# Shaping a nanobody against a phage tail assembly protein

The target is a phage tail assembly protein from Chromobacteriaceae, possibly just one domain of it.

Target sequence: MSTKVIPLAFGLKIGADVHKEIEIRQALLGDMMDAENEASVTDPVTYRAALLTQITVRVGTFTGPLTVKMLRGLNPKDWRAISTAMQELENEGEDEQDSASAF

Starting nanobody: QVQLQESGGGLVQAGGSLRLSCAASGTIFSSNRMGWYRQAPGKQREWVAGIRSSGYKSYADFVKGRFTISRDNAKNTVFLQMNSLKPEDTAVYYCNRISAFDLDEGGPWGKGTQVTVSS

In silico complex, binder last:
């Protein structure tokens, strides 16, 4: 399963700590369906935030359950970086990994 | 009605194994994330493991490969297989759903199941 570590310019506060990176994995269909059960797709920012909670491996040293409440304080620059990484992982597939091998 | 019934705890020697079960009634959706927490005397409740409806599993660092979470979606049941138990694992273990939205997670805690690991 592919993962990506995203540096956070402003960081994400969890409890007393501010974390400067987040590691996410590729979303499976079940993760998307779980996010839809928690947030309407007609609220796309909220839906993507819920999806992020499903696919986050860690936030810095924090490995516990991430929530949308924790995410509400994200600077928009950090949210854009995370959203771009989510999209990149959604576009990665066996072809991208296999392309490196096939050459 | 939302109700959580933990079972499977007991007294075990260090190095031993236990399998915890959690029957969840009144769950809001089959896609709910489920997790296990524990609380030792005088300590705050801490997260142990979680499982998404997709089957993706996550664990606290202290687990170090010793525990395995699983679920049976047809029965709304979550399990925690605990191997290589240490005295430090002594605690009351609780299950609960894990929601993306804390504000709607005023959910009840069950009474838990006691795990006691003797050296």
């Amino acid at each position: 399963m592919s993962t990506k570590v995203i540096p956070l310019a402003f960081g994400l506060k969890i409890g007393a700590d501010v974390h400067k990176e987040i590691e996410i994995r590729q979303a499976l269909l079940g993760d998307m369906m779980d996010a839809e059960n928690e947030a309407s797709v007609t609220d796309p920012v909220t839906y993507r935030a819920a999806l992020l909670t499903q696919i986050t491996v860690r936030v810095g040293t924090f490995t516990g359950p991430l929530t949308v409440k924790m995410l509400r304080g994200l600077n928009p620059k950090d949210w854009r970086a995370i959203s771009t990484a989510m999209q990149e992982l959604e576009n990665e597939g066996e072809d991208e990994q296999d392309s490196a091998s096939a050459f | 009605q939302v109700q959580l019934q933990e079972s499977g705890g007991g007294l075990v020697q260090a190095g031993g194994s236990l399998r915890l079960s959690c029957a969840a009634s009144g769950t809001i959706f089959s896609s709910n994330r489920m997790g296990w927490y524990r609380q030792a005397p005088g300590k705050q409740r801490e997260w142990v493991a979680g499982i998404r409806s997709s089957g993706y599993k996550s664990y606290a660092d202290f687990v170090k490969g010793r525990f395995t979470i699983s679920r049976d979606n047809a029965k709304n049941t979550v399990f925690l297989q605990m191997n290589s138990l240490k005295p430090e694992d002594t605690a009351v273990y609780y299950c609960n759903r894990i929601s993306a939205f804390d504000l709607d997670e005023g959910g009840p805690w069950g009474k838990g199941t006691q795990v006691t690991v003797s050296s």

The site spans an acidic helical stretch (Asp31, Asp34, Glu38), a helix carrying Thr53 and Gln54, strand residues Arg25 and Val57, and the segment from Thr63 to Lys69. The nanobody meets it mainly through three loops, CDR1 to CDR3, and is numbered sequentially rather than by an antibody scheme.

All structures and outcomes here are predictions, with no measured affinities behind them. Each round swaps binder residues in the baseline, the best design so far.

## CDR2 and the surface around target Arg25

Problem: Binder Ser54 hydrogen-bonds to target Asp31, while Ser58 has no steady contact. How do serine 54 to threonine and serine 58 to threonine affect recognition?

Solution: Predicted recognition improves, and both swaps enter the baseline. Thr54 rests against target Leu28 and Gly30, plausibly helped by its extra methyl group. Thr58 still finds no partner.

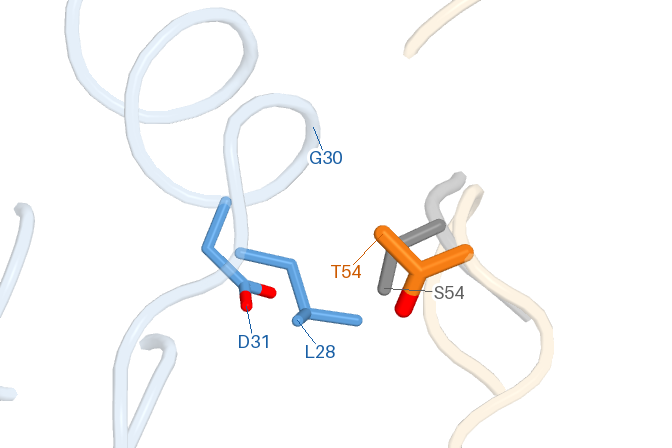
Serine 54 to threonine beside target Leu28, Gly30 and Asp31, with the old side chain gray, the new orange and the target blue. Each close-up shows one of several predicted models, with close polar atoms joined by dashes; the text counts only contacts that most of the models share.

Problem: Binder Arg52 bonds to target Gln54's backbone but sits near the like-charged Arg25. Tyr56 lies against target Met1 and Arg25. What would you expect from arginine 52 to tyrosine with tyrosine 56 to glutamate?

Solution: Probably weaker binding, the prediction says. Tyr52 only grazes the target and Glu56 loses contact, suggesting that opposite charge cannot replace a ring beside Arg25.

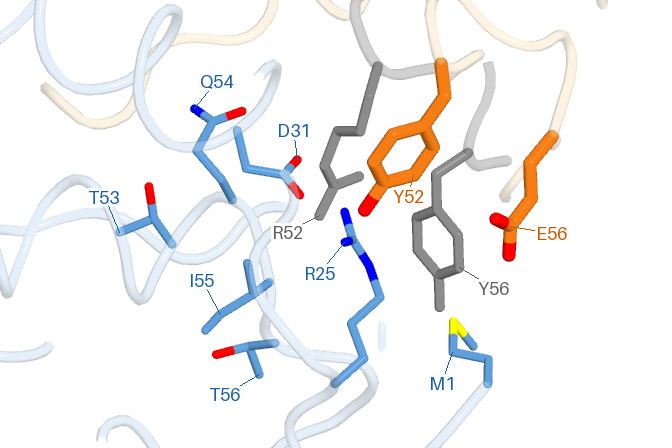
Arginine 52 to tyrosine and tyrosine 56 to glutamate, near target Met1, Arg25 and Gln54.

Problem: In CDR3, Phe101 touches target Glu38, Ala39, Thr46 and Val68. Would phenylalanine 101 to isoleucine, with arginine 52 to serine and tyrosine 56 to phenylalanine, bind less well?

Solution: No, better binding is predicted, and all three carry forward. Phe56 also reaches target Val57, Ile101 bonds backbone to backbone with target Lys69, and binder Arg97 forms a salt bridge with Glu38. Ser52 may relieve repulsion from Arg25, but credit cannot be divided.

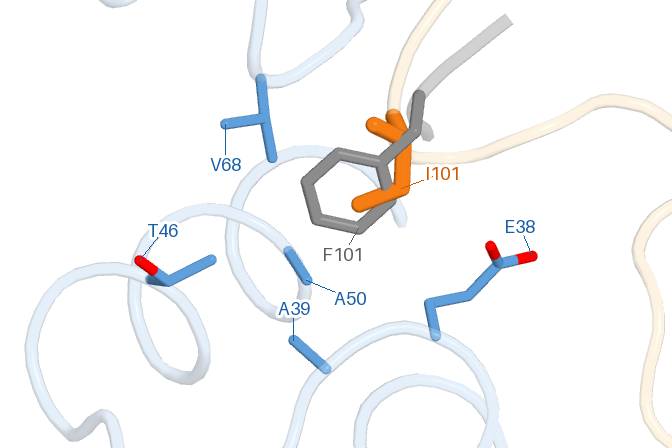
Phenylalanine 101 to isoleucine, among target Glu38, Ala39, Thr46 and Val68.

## Around target Asp34 and Gln54

Problem: Binder Ser53 hydrogen-bonds to target Asp34, and Leu103 covers target Pro65 and Thr67. What follows from serine 53 to lysine with leucine 103 to methionine?

Solution: Decline, predicted to be steep. The model cannot place this binder reliably, so no contacts explain the loss.

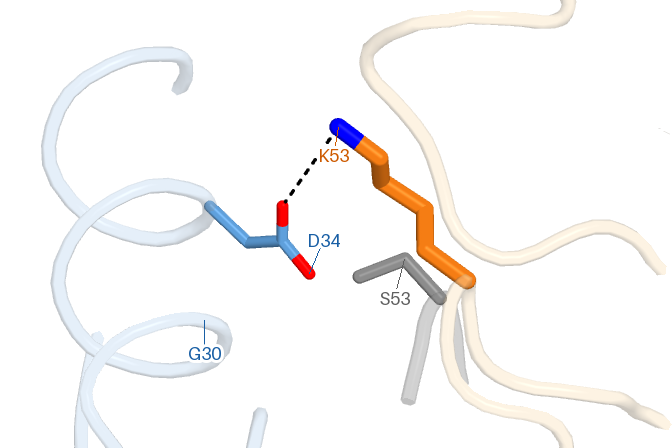
Serine 53 to lysine, beside target Gly30 and Asp34.

Problem: In CDR1, Arg33 bonds to target Thr53's backbone and leans on Gln54. Any benefit from arginine 33 to glutamate with serine 53 to phenylalanine, at the Asp34 contact?

Solution: None; the pair is a severe predicted liability, again without a trustworthy pose. Neither new side chain can donate the original hydrogen bonds, which may be why.

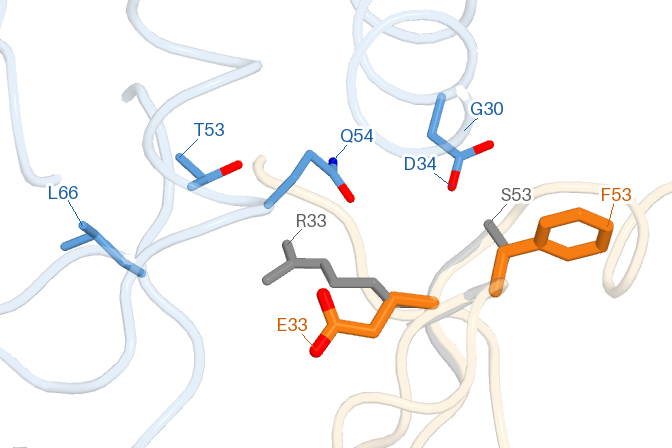
Arginine 33 to glutamate and serine 53 to phenylalanine, laid onto the earlier design's pose near target Asp34, Thr53 and Gln54.

Problem: Binder Ser52 brushes target Arg25 and Asp31, Arg97 pairs with Glu38, and Asp104 skims Lys69. How do serine 52 to histidine, arginine 97 to phenylalanine and aspartate 104 to serine alter the interaction?

Solution: The modelled interaction is diminished. His52 bonds to target Gln54's backbone, but positions 97 and 104 lose contact. The missing salt bridge may contribute.

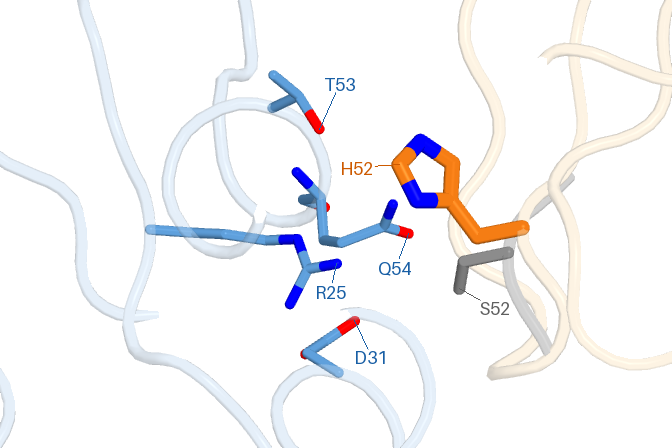
Serine 52 to histidine, near target Arg25, Asp31 and Gln54.

## CDR3 and the neighbouring CDR contacts

Problem: Binder Ile101 touches target Glu38, Val68 and Lys69, and Asp102 forms a salt bridge with Lys69. What do isoleucine 101 to valine and aspartate 102 to glutamine do to recognition?

Solution: Predicted recognition looks essentially the same, and the baseline stays. The salt bridges from binder positions 97 and 102 both vanish, while Ser99 regains a hydrogen bond to target Glu38, perhaps compensating.

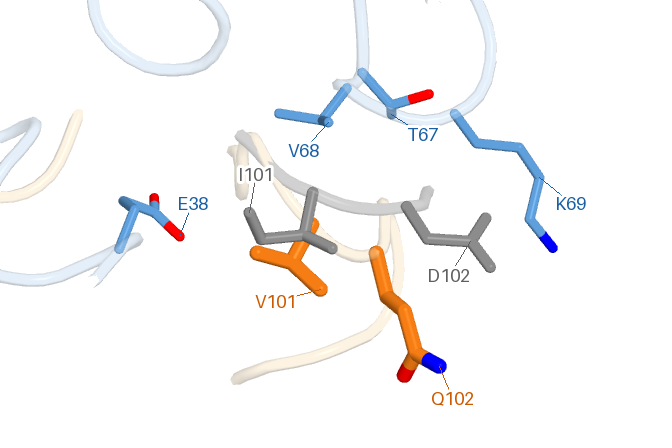
Isoleucine 101 to valine and aspartate 102 to glutamine, near target Glu38, Val68 and Lys69.

Problem: Binder Ser53 holds target Asp34, and Phe56 spans Met1, Arg25 and Val57. What should serine 53 to asparagine with phenylalanine 56 to aspartate do to binding strength?

Solution: Weaken it greatly, by prediction. Asn53 scarcely reaches Asp34, Asp56 has no steady partner, and binder Thr54 loses its packing. CDR2 seems to loosen as a whole.

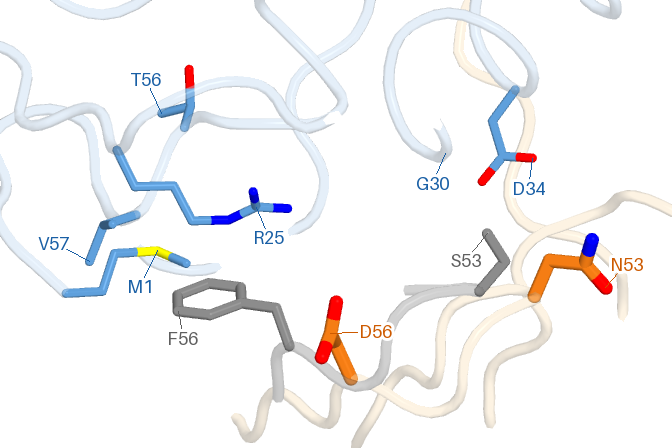
Serine 53 to asparagine and phenylalanine 56 to aspartate, near target Arg25, Asp34 and Val57.

Problem: Binder Arg33 holds target Thr53 and Gln54, while Ile101 and Leu103 line the segment from Pro65 to Lys69. Would arginine 33 to phenylalanine, isoleucine 101 to valine and leucine 103 to methionine bind less well?

Solution: Yes, much weaker binding is predicted. Phe33 loses the backbone bond, Val101 keeps only Val68, and Met103 only Thr67. Valine was tolerated before, so suspicion falls on the other swaps.

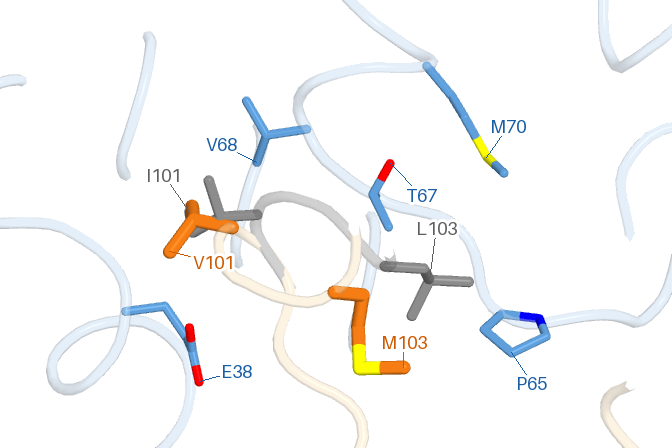
Isoleucine 101 to valine and leucine 103 to methionine, near target Pro65, Thr67 and Val68.

Problem: Binder Thr54 rests on target Leu28 and Gly30, and Leu103 on Pro65 and Thr67. What comes of threonine 54 to glycine with leucine 103 to tryptophan?

Solution: Decline, as computed. Gly54 has no side chain to pack, and Trp103 merely skims Thr67, so both small patches appear to go uncovered.

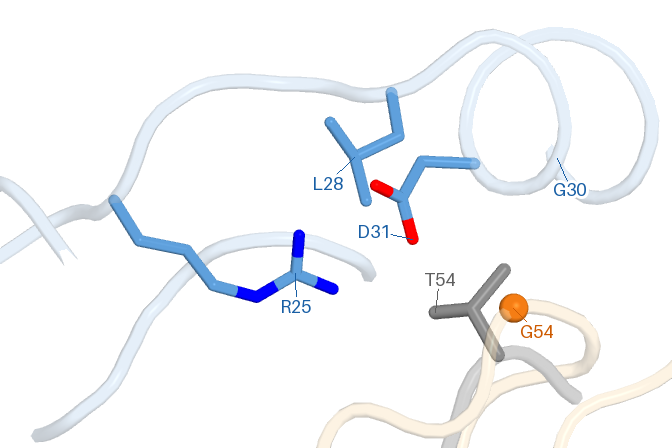
Threonine 54 to glycine, beside target Leu28, Gly30 and Asp31.

## Between target Glu38 and Pro65

Problem: Binder Ala100 touches target Glu38 and bonds backbone to backbone with Val68. Any benefit from alanine 100 to serine, with serine 53 to lysine at Asp34 and leucine 103 to phenylalanine at Pro65?

Solution: None; they are a predicted liability. Lys53 bridges to Asp34 and Ser100 adds bonds to target Thr53 and Gln54, but Phe103 leaves Pro65 and CDR2 packing thins. The new polar contacts apparently cannot compensate.

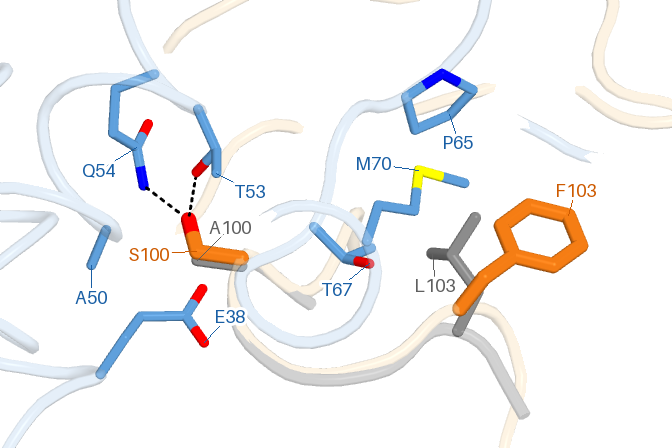
Alanine 100 to serine and leucine 103 to phenylalanine, near target Glu38, Gln54 and Pro65.

Problem: How does alanine 100 to serine, beside target Glu38, alter the interaction when paired with threonine 54 to alanine, at target Leu28 and Gly30?

Solution: The predicted interaction is diminished. Ser100 bonds to target Glu38, Thr53 and Gln54, but Ala54 hardly reaches Leu28. Lost packing, or the cost of stripping water from a hydroxyl, could explain it.

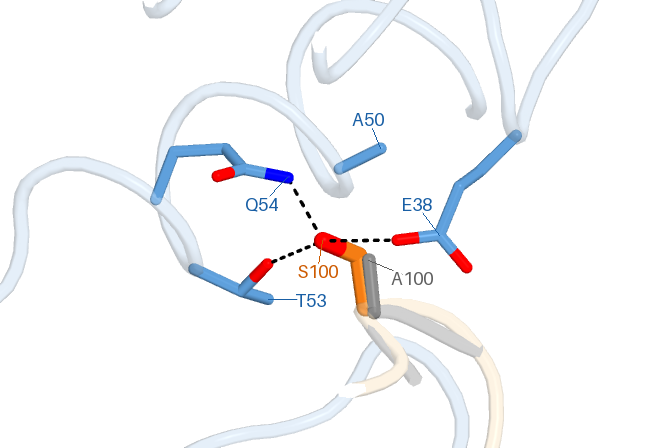
Alanine 100 to serine, among target Glu38, Ala50, Thr53 and Gln54.

Problem: Binder Arg33 bonds to target Thr53's backbone, and Ala100 sits against Glu38. How do arginine 33 to glutamine and alanine 100 to leucine affect recognition?

Solution: Predicted recognition suffers badly. Leu100 adds target Ala50 and Gln54, but Gln33 loses the bond and binder Ile98 leaves Pro65. Glutamine may be too short, or leucine too bulky.

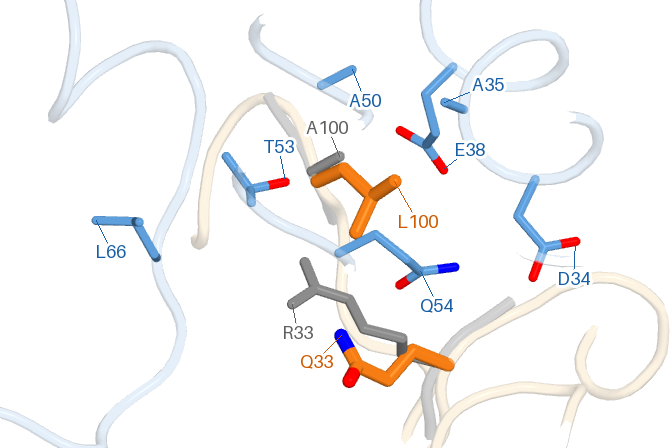
Arginine 33 to glutamine and alanine 100 to leucine, near target Glu38, Thr53 and Gln54.

Problem: Binder Ser99 brushes target Glu38 and Thr67, Leu103 covers Pro65 and Thr67, and Asp104 skims Lys69. What would you expect from serine 99 to asparagine, leucine 103 to glycine and aspartate 104 to asparagine?

Solution: Probably nothing; predicted binding is comparable, and the baseline stays. Packing at 103 and binder Asp102's salt bridge both go, suggesting that this end of CDR3 contributes little.

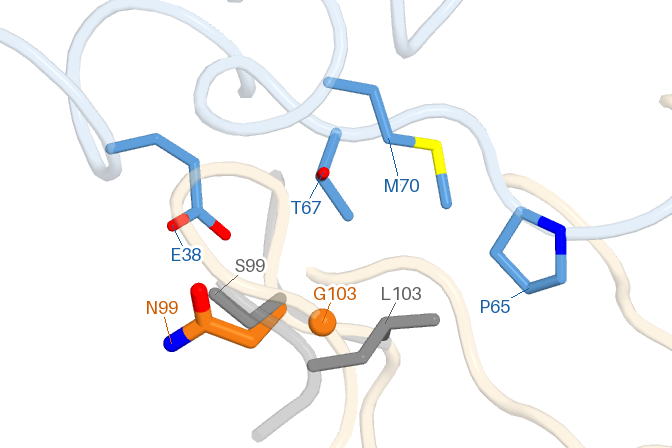
Serine 99 to asparagine and leucine 103 to glycine, near target Glu38, Pro65 and Thr67.

## CDR1, CDR2 and the target helices

Problem: Binder Arg33 holds target Thr53, Tyr59's backbone bonds to Thr63, and Leu103 covers Pro65. Would arginine 33 to serine, tyrosine 59 to alanine and leucine 103 to phenylalanine bind less well?

Solution: Yes, weaker binding is predicted. Ala59 keeps the backbone bond, Phe103 only grazes Thr67, and Ser33 bonds to Gln54 instead of Thr53. Losing arginine's reach is a plausible cause.

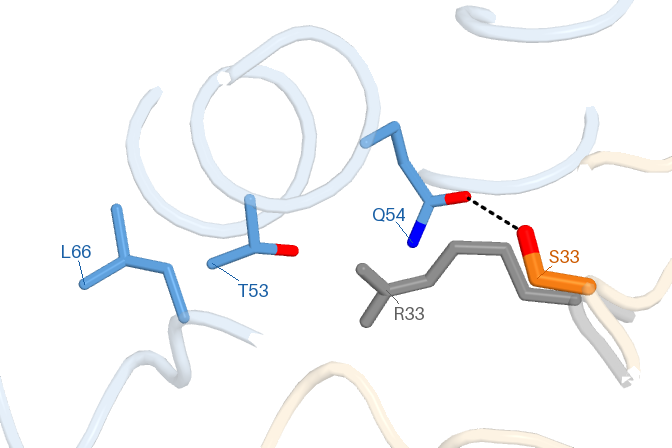
Arginine 33 to serine, near target Thr53, Gln54 and Leu66.

Problem: Binder Ser53, Thr54 and Phe56 engage target Asp34, Leu28 and Arg25 respectively. What follows from serine 53 to proline, threonine 54 to asparagine and phenylalanine 56 to methionine?

Solution: Decline, and a large predicted one. All three contacts fade. Proline cannot donate a hydrogen bond and may also distort the loop.

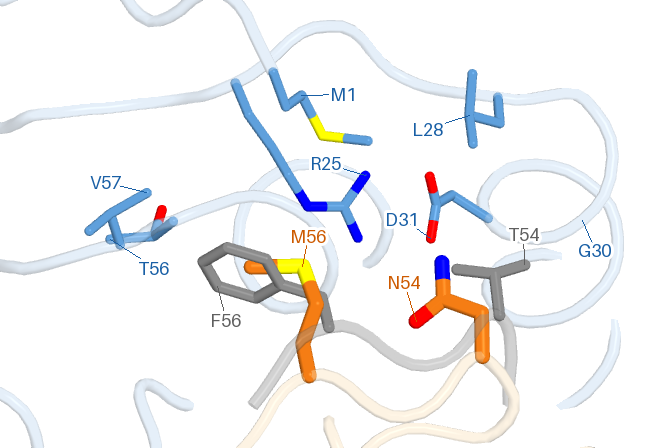
Threonine 54 to asparagine and phenylalanine 56 to methionine, near target Arg25, Leu28 and Val57.

Problem: Binder Asn32 grazes target Asp34 and Glu38, while Gly106 has no steady contact. Any benefit from asparagine 32 to serine with glycine 106 to serine?

Solution: Yes, a predicted benefit, and both join the baseline. Neither serine makes a firm contact, but binder Arg33 now packs against target Thr53 and bonds to Leu66's backbone. The effect may be indirect.

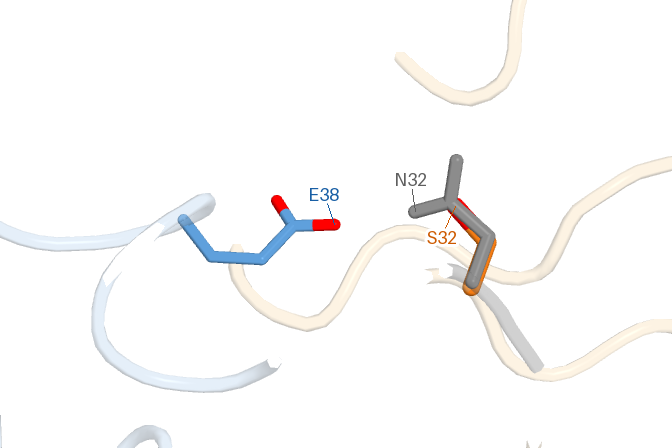
Asparagine 32 to serine, near target Glu38.

Problem: Binder Arg33 now bonds to two target backbone sites, and Ala100 still meets Glu38 and Val68. How do arginine 33 to leucine and alanine 100 to asparagine alter the interaction?

Solution: The predicted interaction is greatly diminished. Asn100 bonds to target Thr53 and Gln54, but Leu33 loses both backbone bonds, which seemingly matter more.

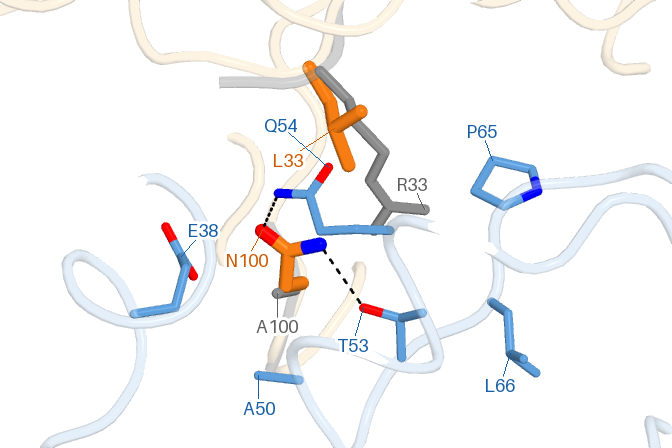
Arginine 33 to leucine and alanine 100 to asparagine, near target Glu38, Thr53 and Leu66.

## The whole interface

The best design combines the swaps of rounds 1, 3 and 17. It is predicted to bind far better than the start, with a moderately confident interface.

Final nanobody: QVQLQESGGGLVQAGGSLRLSCAASGTIFSSSRMGWYRQAPGKQREWVAGISSTGFKTYADFVKGRFTISRDNAKNTVFLQMNSLKPEDTAVYYCNRISAIDLDESGPWGKGTQVTVSS

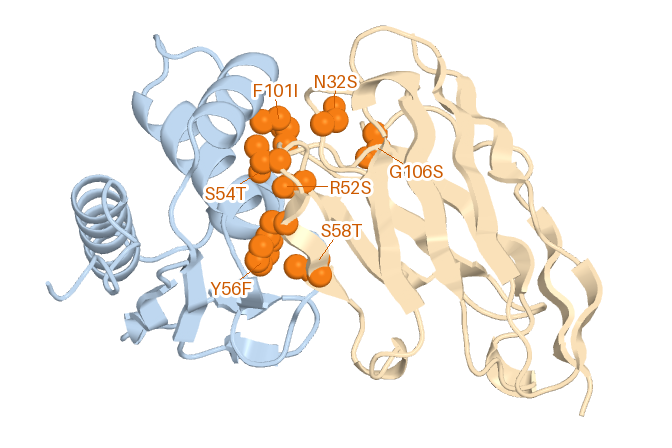
The final complex, with the target pale blue, the binder pale orange and changed side chains as orange spheres.

The predictions favor a long hydrogen-bond donor, arginine, at binder position 33, reaching the backbone of target Thr53 and Leu66. In CDR2 they favor a small serine at 52, serine at 53 for Asp34, threonine at 54 for Leu28, Gly30 and Asp31, and an aromatic ring at 56 over Met1, Arg25 and Val57. In CDR3 they favor a compact alanine at 100 and a branched hydrophobic residue at 101, with backbone bonds to target Val68 and Lys69. Binder Trp47 and Ile98, never swapped, cover target Pro65.

The salt bridges from binder Arg97 and Asp102 look more negotiable, as does packing at 103. The predictions disfavor replacing Arg33 or Ser53, shrinking 54, putting an acid at 56 or enlarging 100, even when new hydrogen bonds appear. Because swaps always come in groups, these preferences are inferred from recurring patterns.